# Minibinder variants against a bacterial DUF86 domain-containing protein

Target, a bacterial DUF86 domain-containing protein: MKDDRLYAVHVRESIEKIESYTREGKKTFLADSKTQDAVVRNLQILAESSKRLSDGLKARHAQIDWSSIAGFRNVAVHEYLGIDLGQIWDIVERDLPPLKKAIADILKQLGVT

Starting binder: PPYENISLPMFLFLLRQFARQGDDREAMILLSSPRLFRKHYGKMSPRDQREHDRIAREVRRKQ

Here is the predicted structure of the unmutated complex.
Amino acid sequence: MKDDRLYAVHVRESIEKIESYTREGKKTFLADSKTQDAVVRNLQILAESSKRLSDGLKARHAQIDWSSIAGFRNVAVHEYLGIDLGQIWDIVERDLPPLKKAIADILKQLGVT
Amino acid sequence: PPYENISLPMFLFLLRQFARQGDDREAMILLSSPRLFRKHYGKMSPRDQREHDRIAREVRRKQ
Repeated sequence: MKDDRLYAVHVRESIEKIESYTREGKKTFLADSKTQDAVVRNLQILAESSKRLSDGLKARHAQIDWSSIAGFRNVAVHEYLGIDLGQIWDIVERDLPPLKKAIADILKQLGVT
Repeated sequence: PPYENISLPMFLFLLRQFARQGDDREAMILLSSPRLFRKHYGKMSPRDQREHDRIAREVRRKQ
């Protein structure tokens, strides 16, 4: 579907924003609530875009746990205030690099530079 | 199956969020997988193991 190209680009853009916001390291991230808010928002955006990717595409990239990424869609604003930001950092550090690689492969398969 | 390749940090994050939101169905999907338990439980800190066990007791009591 043409929609896969759009949503894969949106996931890539969200990952790149999170990388930009976290470039200065964990200590800076934990000290800056504006950066924390921007990271959490972009995790929610990438989760929504990832849900819109076709099931066939996701099945070809099963090394990514798409179900867990979809879980960020359900983070309500009031639940956000109770989030453990150390866990958010660990997720960004552990889970984003494999996702970025998968999205790069997806975009290549779809003919997007 | 859902969550088959979930990382430890994501597992703990989602388990806490599902439990806090009262989403017992999703929490039980995470808690009921023998494979996820074998993969992650021994790698948790003692604090995280206690939190995992507390959530499991609370969610299962509601069943």

Every structure and binding outcome here was predicted, and nothing was measured.

## Leu14→Glu

The predicted binding call for Leu14→Glu was a large loss. Leu14, in the binder's first helix, had rested against target Ser68 and Gly71, and the variant could not be placed reliably. Burying a carboxylate against that surface was probably too costly. The starting binder remained the template.

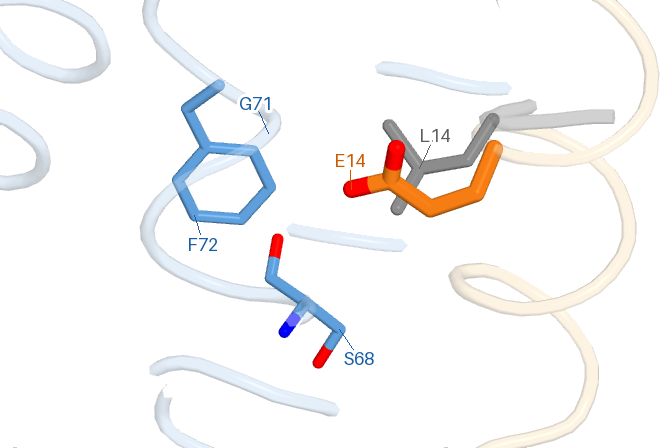
Leu14→Glu, with the old side chain gray, the new one orange, and target Ser68, Gly71 and Phe72 blue. The close-ups each come from a single predicted structure, whose polar contacts are dashed; the text follows the consensus of the predictions, so the two can differ.

## Pro9→Gln

Given Pro9→Gln, the binder was predicted to bind far worse. The first-helix proline had touched target Asp90, Ile91 and Arg94, whereas glutamine missed Ile91. Despite some new contacts nearby, binder Ile6 also lost its backbone hydrogen bond to target Asp65, and binder Phe13 lost target Ile88. The compact ring may have helped seat the helix.

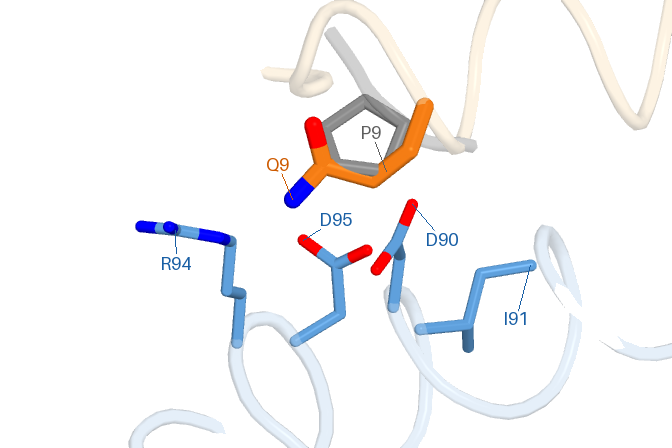
Pro9→Gln beside target Asp90, Ile91, Arg94 and Asp95.

## Leu12→Tyr and Gln21→Lys

Think of Leu12→Tyr with Gln21→Lys as neutral for predicted binding. Both first-helix positions had only grazed the target. Tyrosine now leaned on target Gln87, while lysine hydrogen-bonded to the backbone of target Asn74 and touched Glu79. The added contacts brought no clear benefit, so the template stayed.

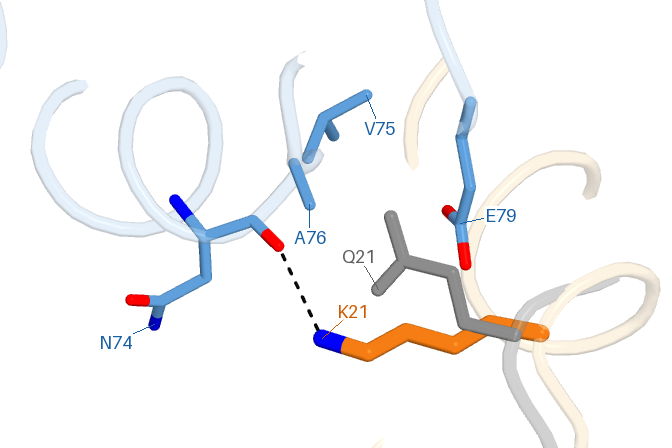
Gln21→Lys near target Asn74, Val75 and Glu79.

## Leu14→Phe and Ile55→Leu

Note on Leu14→Phe with Ile55→Leu: predicted binding went down. Phenylalanine kept leucine's contacts with target Ser68 and Gly71 and added Phe72, while binder position 55, in the fourth helix, had no lasting target contact either way. The ring may have been too bulky, but the two mutations were not separated.

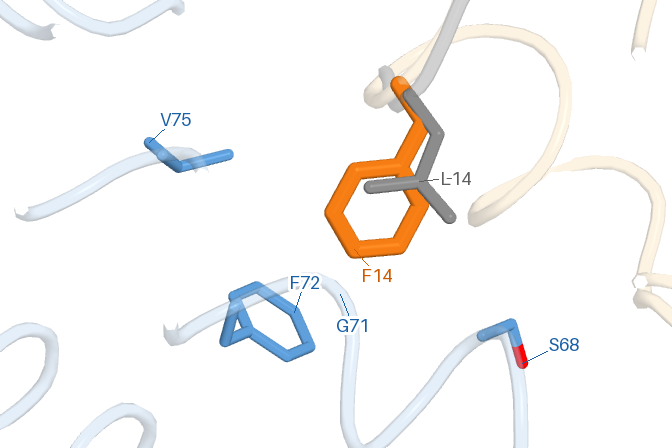
Leu14→Phe against target Ser68, Gly71 and Phe72.

## Leu12→Met and Phe13→Asn

For Leu12→Met with Phe13→Asn, the computed call was a large loss. No dependable complex emerged. Binder Leu12 had been peripheral, but Phe13 had nestled among target Phe72, Val75, Gln87, Ile88 and Ile91. A small amide in that mostly hydrophobic patch seemed the likelier cause.

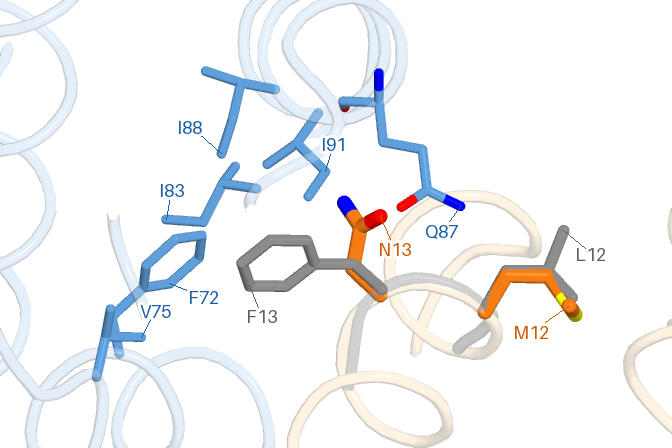
Phe13→Asn and Leu12→Met overlaid on the template pose, near target Phe72, Val75, Gln87 and Ile91.

## Ser7→Ala

With Ser7→Ala, the binder was expected to bind far worse. Ser7, in the loop before the first helix, had hydrogen-bonded to target Asp95, and the alanine variant found no convincing placement. Only a hydroxyl had been removed, suggesting that it anchored the loop to the carboxylate.

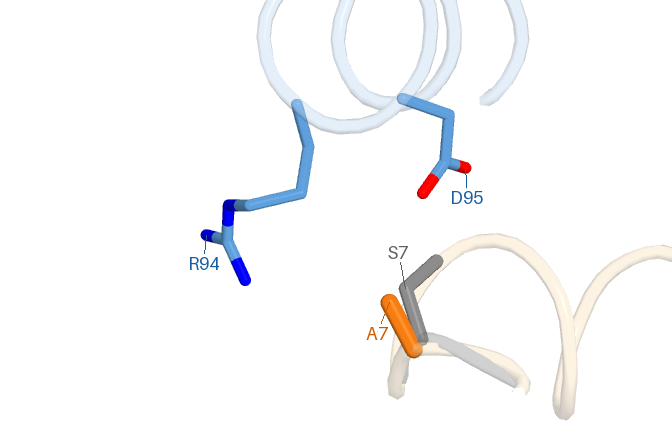
Ser7→Ala overlaid on the template pose, beside target Arg94 and Asp95.

## Ser7→His, Phe13→Trp and Gln17→Ile

Consider Ser7→His, Phe13→Trp and Gln17→Ile together a steep downgrade to predicted binding. The binding mode became uncertain. Histidine replaced the hydroxyl that had bonded to target Asp95, and tryptophan may have overfilled the hydrophobic patch. Binder Gln17 had only brushed target Ile83. No single mutation could be blamed.

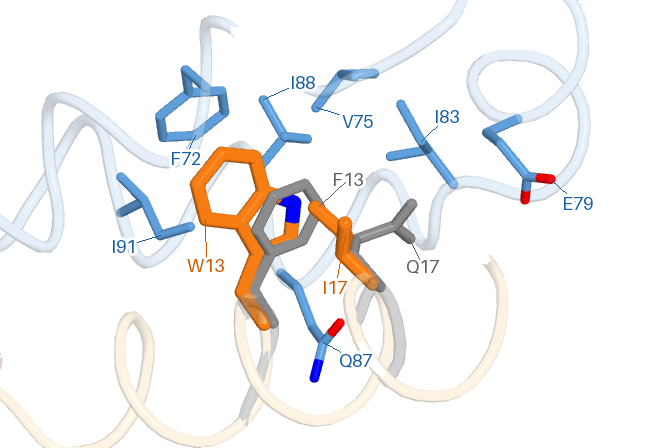
Phe13→Trp and Gln17→Ile overlaid on the template pose, near target Phe72, Val75, Ile83 and Ile88.

## Tyr3→Ile

Note on Tyr3→Ile: modelled binding fell sharply. Tyr3, in the binder's N-terminal loop, had lain across target Ser67 and Ser68, and the variant had no trustworthy pose. A shorter, branched side chain presumably could not cover those serines as the flat ring had.

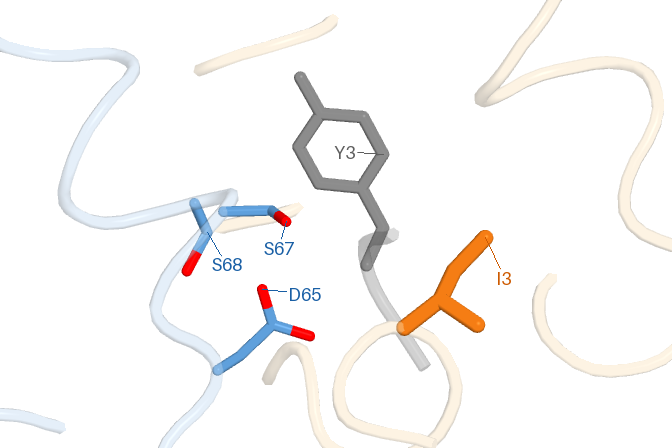
Tyr3→Ile overlaid on the template pose, beside target Asp65, Ser67 and Ser68.

## Arg20→Lys and Glu26→Asp

The predicted call for Arg20→Lys with Glu26→Asp was a gain, and this variant became the template. Arg20, in the first helix, had formed a salt bridge with target Glu79 and touched Gly82, whereas lysine merely skimmed target Leu81 and Gly82. Binder position 26, in the second helix, stayed off the interface.

Binder Gln17 now reached target Val75, so the helix may have settled more favorably. Still, the contacts did not fully explain the gain or show which mutation supplied it.

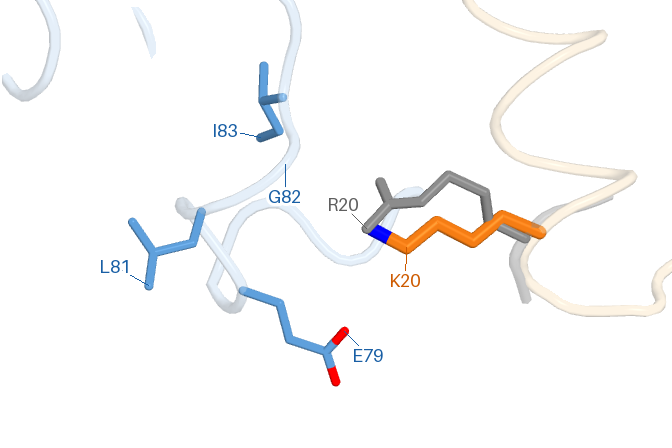
Arg20→Lys near target Glu79, Leu81 and Gly82.

## Met10→Phe and Leu14→Ile

Given Met10→Phe and Leu14→Ile, the binder was predicted to bind much more weakly. It could no longer be positioned with confidence. Met10, in the first helix, had fitted among target Ser68, Phe72 and Ile91, one turn from binder Leu14. A rigid ring may not have fitted where flexible methionine had, and β-branched isoleucine may have disturbed the neighboring packing.

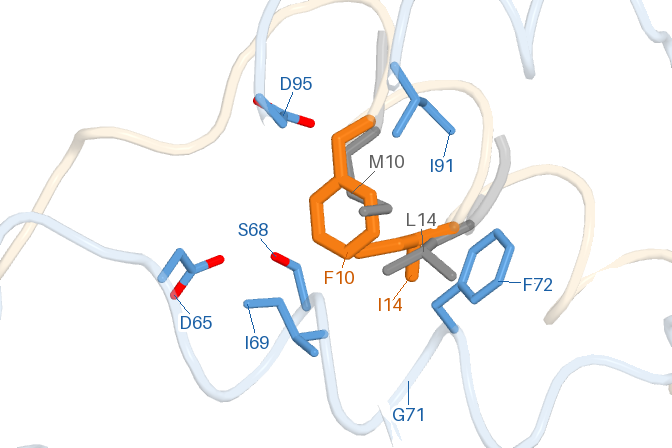
Met10→Phe and Leu14→Ile overlaid on the template pose, near target Ser68, Gly71, Phe72 and Ile91.

## Gln21→Met

Think of Gln21→Met as an upgrade to predicted binding. Glutamine had hardly reached target Asn74 and Val75, but methionine sat against Val75, and binder Lys20 gained a hydrogen bond to the backbone of target Gly82. Covering the valine with a nonpolar side chain plausibly helped. The mutation joined the template.

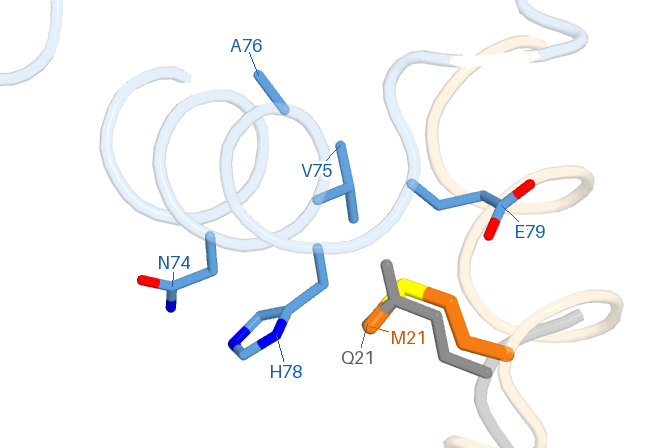
Gln21→Met beside target Asn74, Val75 and Glu79.

## Met21→Glu

Note on Met21→Glu: computed binding dropped steeply. Packing against target Val75 gave way to a negative charge close to target Glu79. Binder Gln17 and Phe18 also lost target Val75, and binder Lys20 lost its bond to target Gly82. Repulsion probably pushed this end of the helix away.

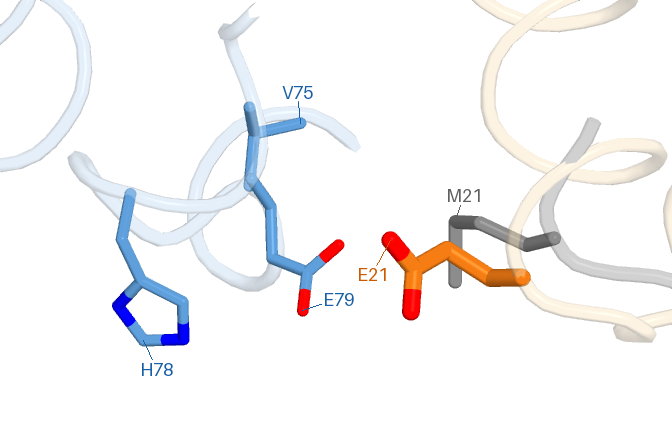
Met21→Glu near target Val75, His78 and Glu79.

## Ile6→Met, Phe13→Leu and Arg16→Glu

The modelled call for Ile6→Met, Phe13→Leu and Arg16→Glu was a large loss. No reliable bound arrangement appeared. In the template, loop residue Ile6 had touched target Ser68, and first-helix Arg16 had formed a salt bridge with target Asp84. Reversing that charge or underfilling the patch occupied by binder Phe13 could each have hurt.

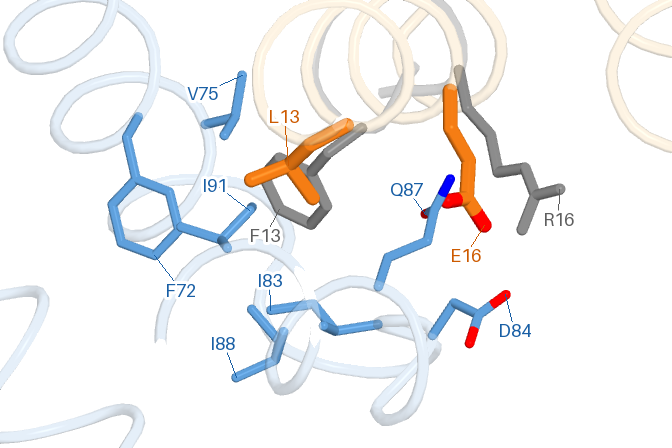
Phe13→Leu and Arg16→Glu overlaid on the template pose, near target Phe72, Asp84, Gln87 and Ile88.

## Tyr3→Asn and Met10→Ser

With Tyr3→Asn and Met10→Ser, the binder was expected to bind far worse. Its placement was unresolved. Both replacements were small and polar, probably giving up tyrosine's coverage of target Ser67 and Ser68 along with methionine's reach to target Phe72 and Ile91.

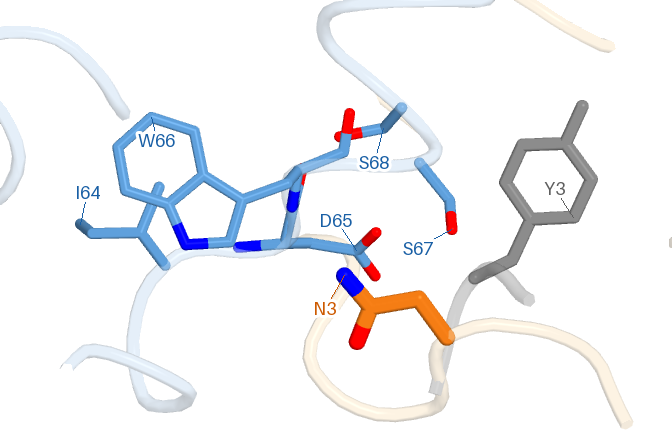
Tyr3→Asn overlaid on the template pose, beside target Asp65, Ser67 and Ser68.

## Glu4→Tyr

Consider Glu4→Tyr a major downgrade to predicted binding. This loop position kept its backbone hydrogen bond to target Asp65, although binder Asn5 stopped packing against that aspartate. So small a contact change did not explain the size of the loss.

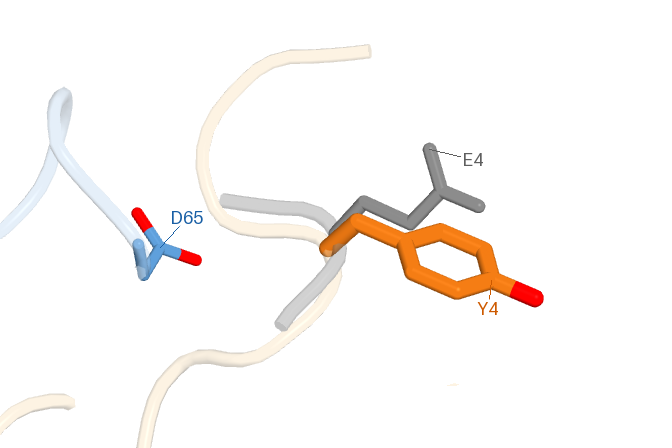
Glu4→Tyr beside target Asp65.

## Arg16→Thr, Lys20→Arg and Ala27→Val

Note on Arg16→Thr, Lys20→Arg and Ala27→Val: predicted binding went far down. Threonine gave up the salt bridge with target Asp84, arginine kept the bond to the backbone of target Gly82, and second-helix position 27 remained off the interface. Some contacts appeared elsewhere, but binder Ile6 and Pro9 lost target Ser68 and Ile91, respectively, suggesting a shifted fit. The template carrying Met21 stayed.

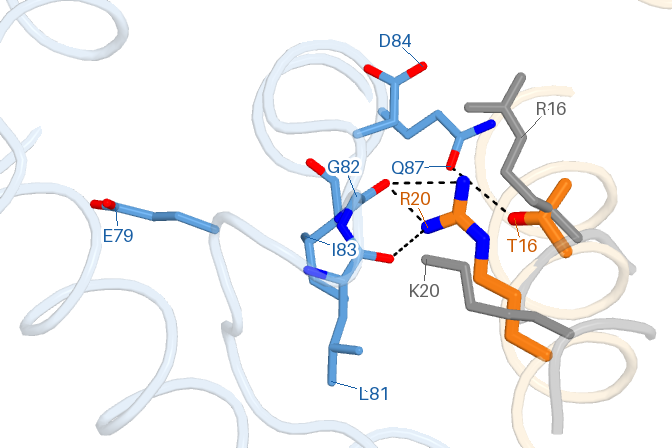
Lys20→Arg and Arg16→Thr near target Glu79, Gly82, Asp84 and Gln87.

## Arg16→Thr, Met21→Gln and Asp23→Phe

The predicted call for Arg16→Thr, Met21→Gln and Asp23→Phe was a gain, and all three were kept. Binder loop residue Asp23 had made no lasting contact, but phenylalanine reached target Val75. The restored glutamine touched that valine as methionine had, hydrogen-bonded to its backbone and contacted target Glu79. Binder Phe18 also picked up target Gly71.

Threonine again gave up the salt bridge and only grazed target Gln87. Better enclosure of target Val75 may have outweighed any cost, though no mutation was isolated.

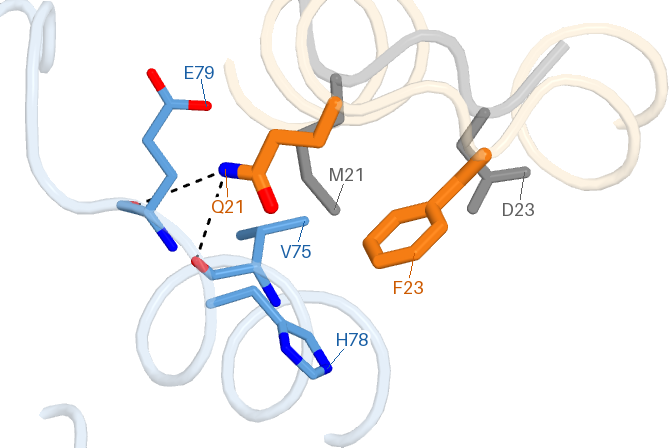
Met21→Gln and Asp23→Phe beside target Val75, His78 and Glu79.

## What this target wants from a binder

The best design carried Arg16→Thr, Arg20→Lys, Asp23→Phe and Glu26→Asp relative to the start. It was predicted to bind far better, with a confidently modelled interface.

Best binder: PPYENISLPMFLFLLTQFAKQGFDRDAMILLSSPRLFRKHYGKMSPRDQREHDRIAREVRRKQ

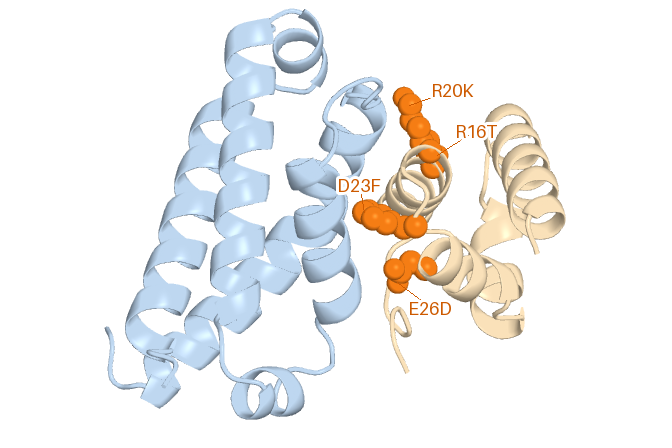
The whole final complex, with the target pale blue, the binder pale orange and side chains that differ from the start as orange spheres.

The predictions favored a closely fitted nonpolar face on the binder's first helix: compact Pro9, flexible Met10, aromatic Phe13 and aliphatic Leu14, covering the target around Gly71, Phe72, Ile88 and Ile91. In the preceding loop, they favored Tyr3's ring over target Ser67 and Ser68, backbone hydrogen bonds from binder Glu4 and Asn5 to target Asp65, and a serine hydroxyl at position 7 for target Asp95.

Every predicted gain came with added contact to target Val75, which was ultimately surrounded by binder Gln17, Phe18, Gln21 and Phe23. Position 21 suited methionine, or glutamine alongside Thr16 and Phe23. Salt bridges from binder positions 16 and 20 were dispensable in the favored combinations.

The predictions argued against glutamate at binder positions 14 and 21, isoleucine at 3, tyrosine at 4, alanine at 7 and glutamine at 9. Replacing Met10 or Phe13 also fared badly, though always alongside other mutations.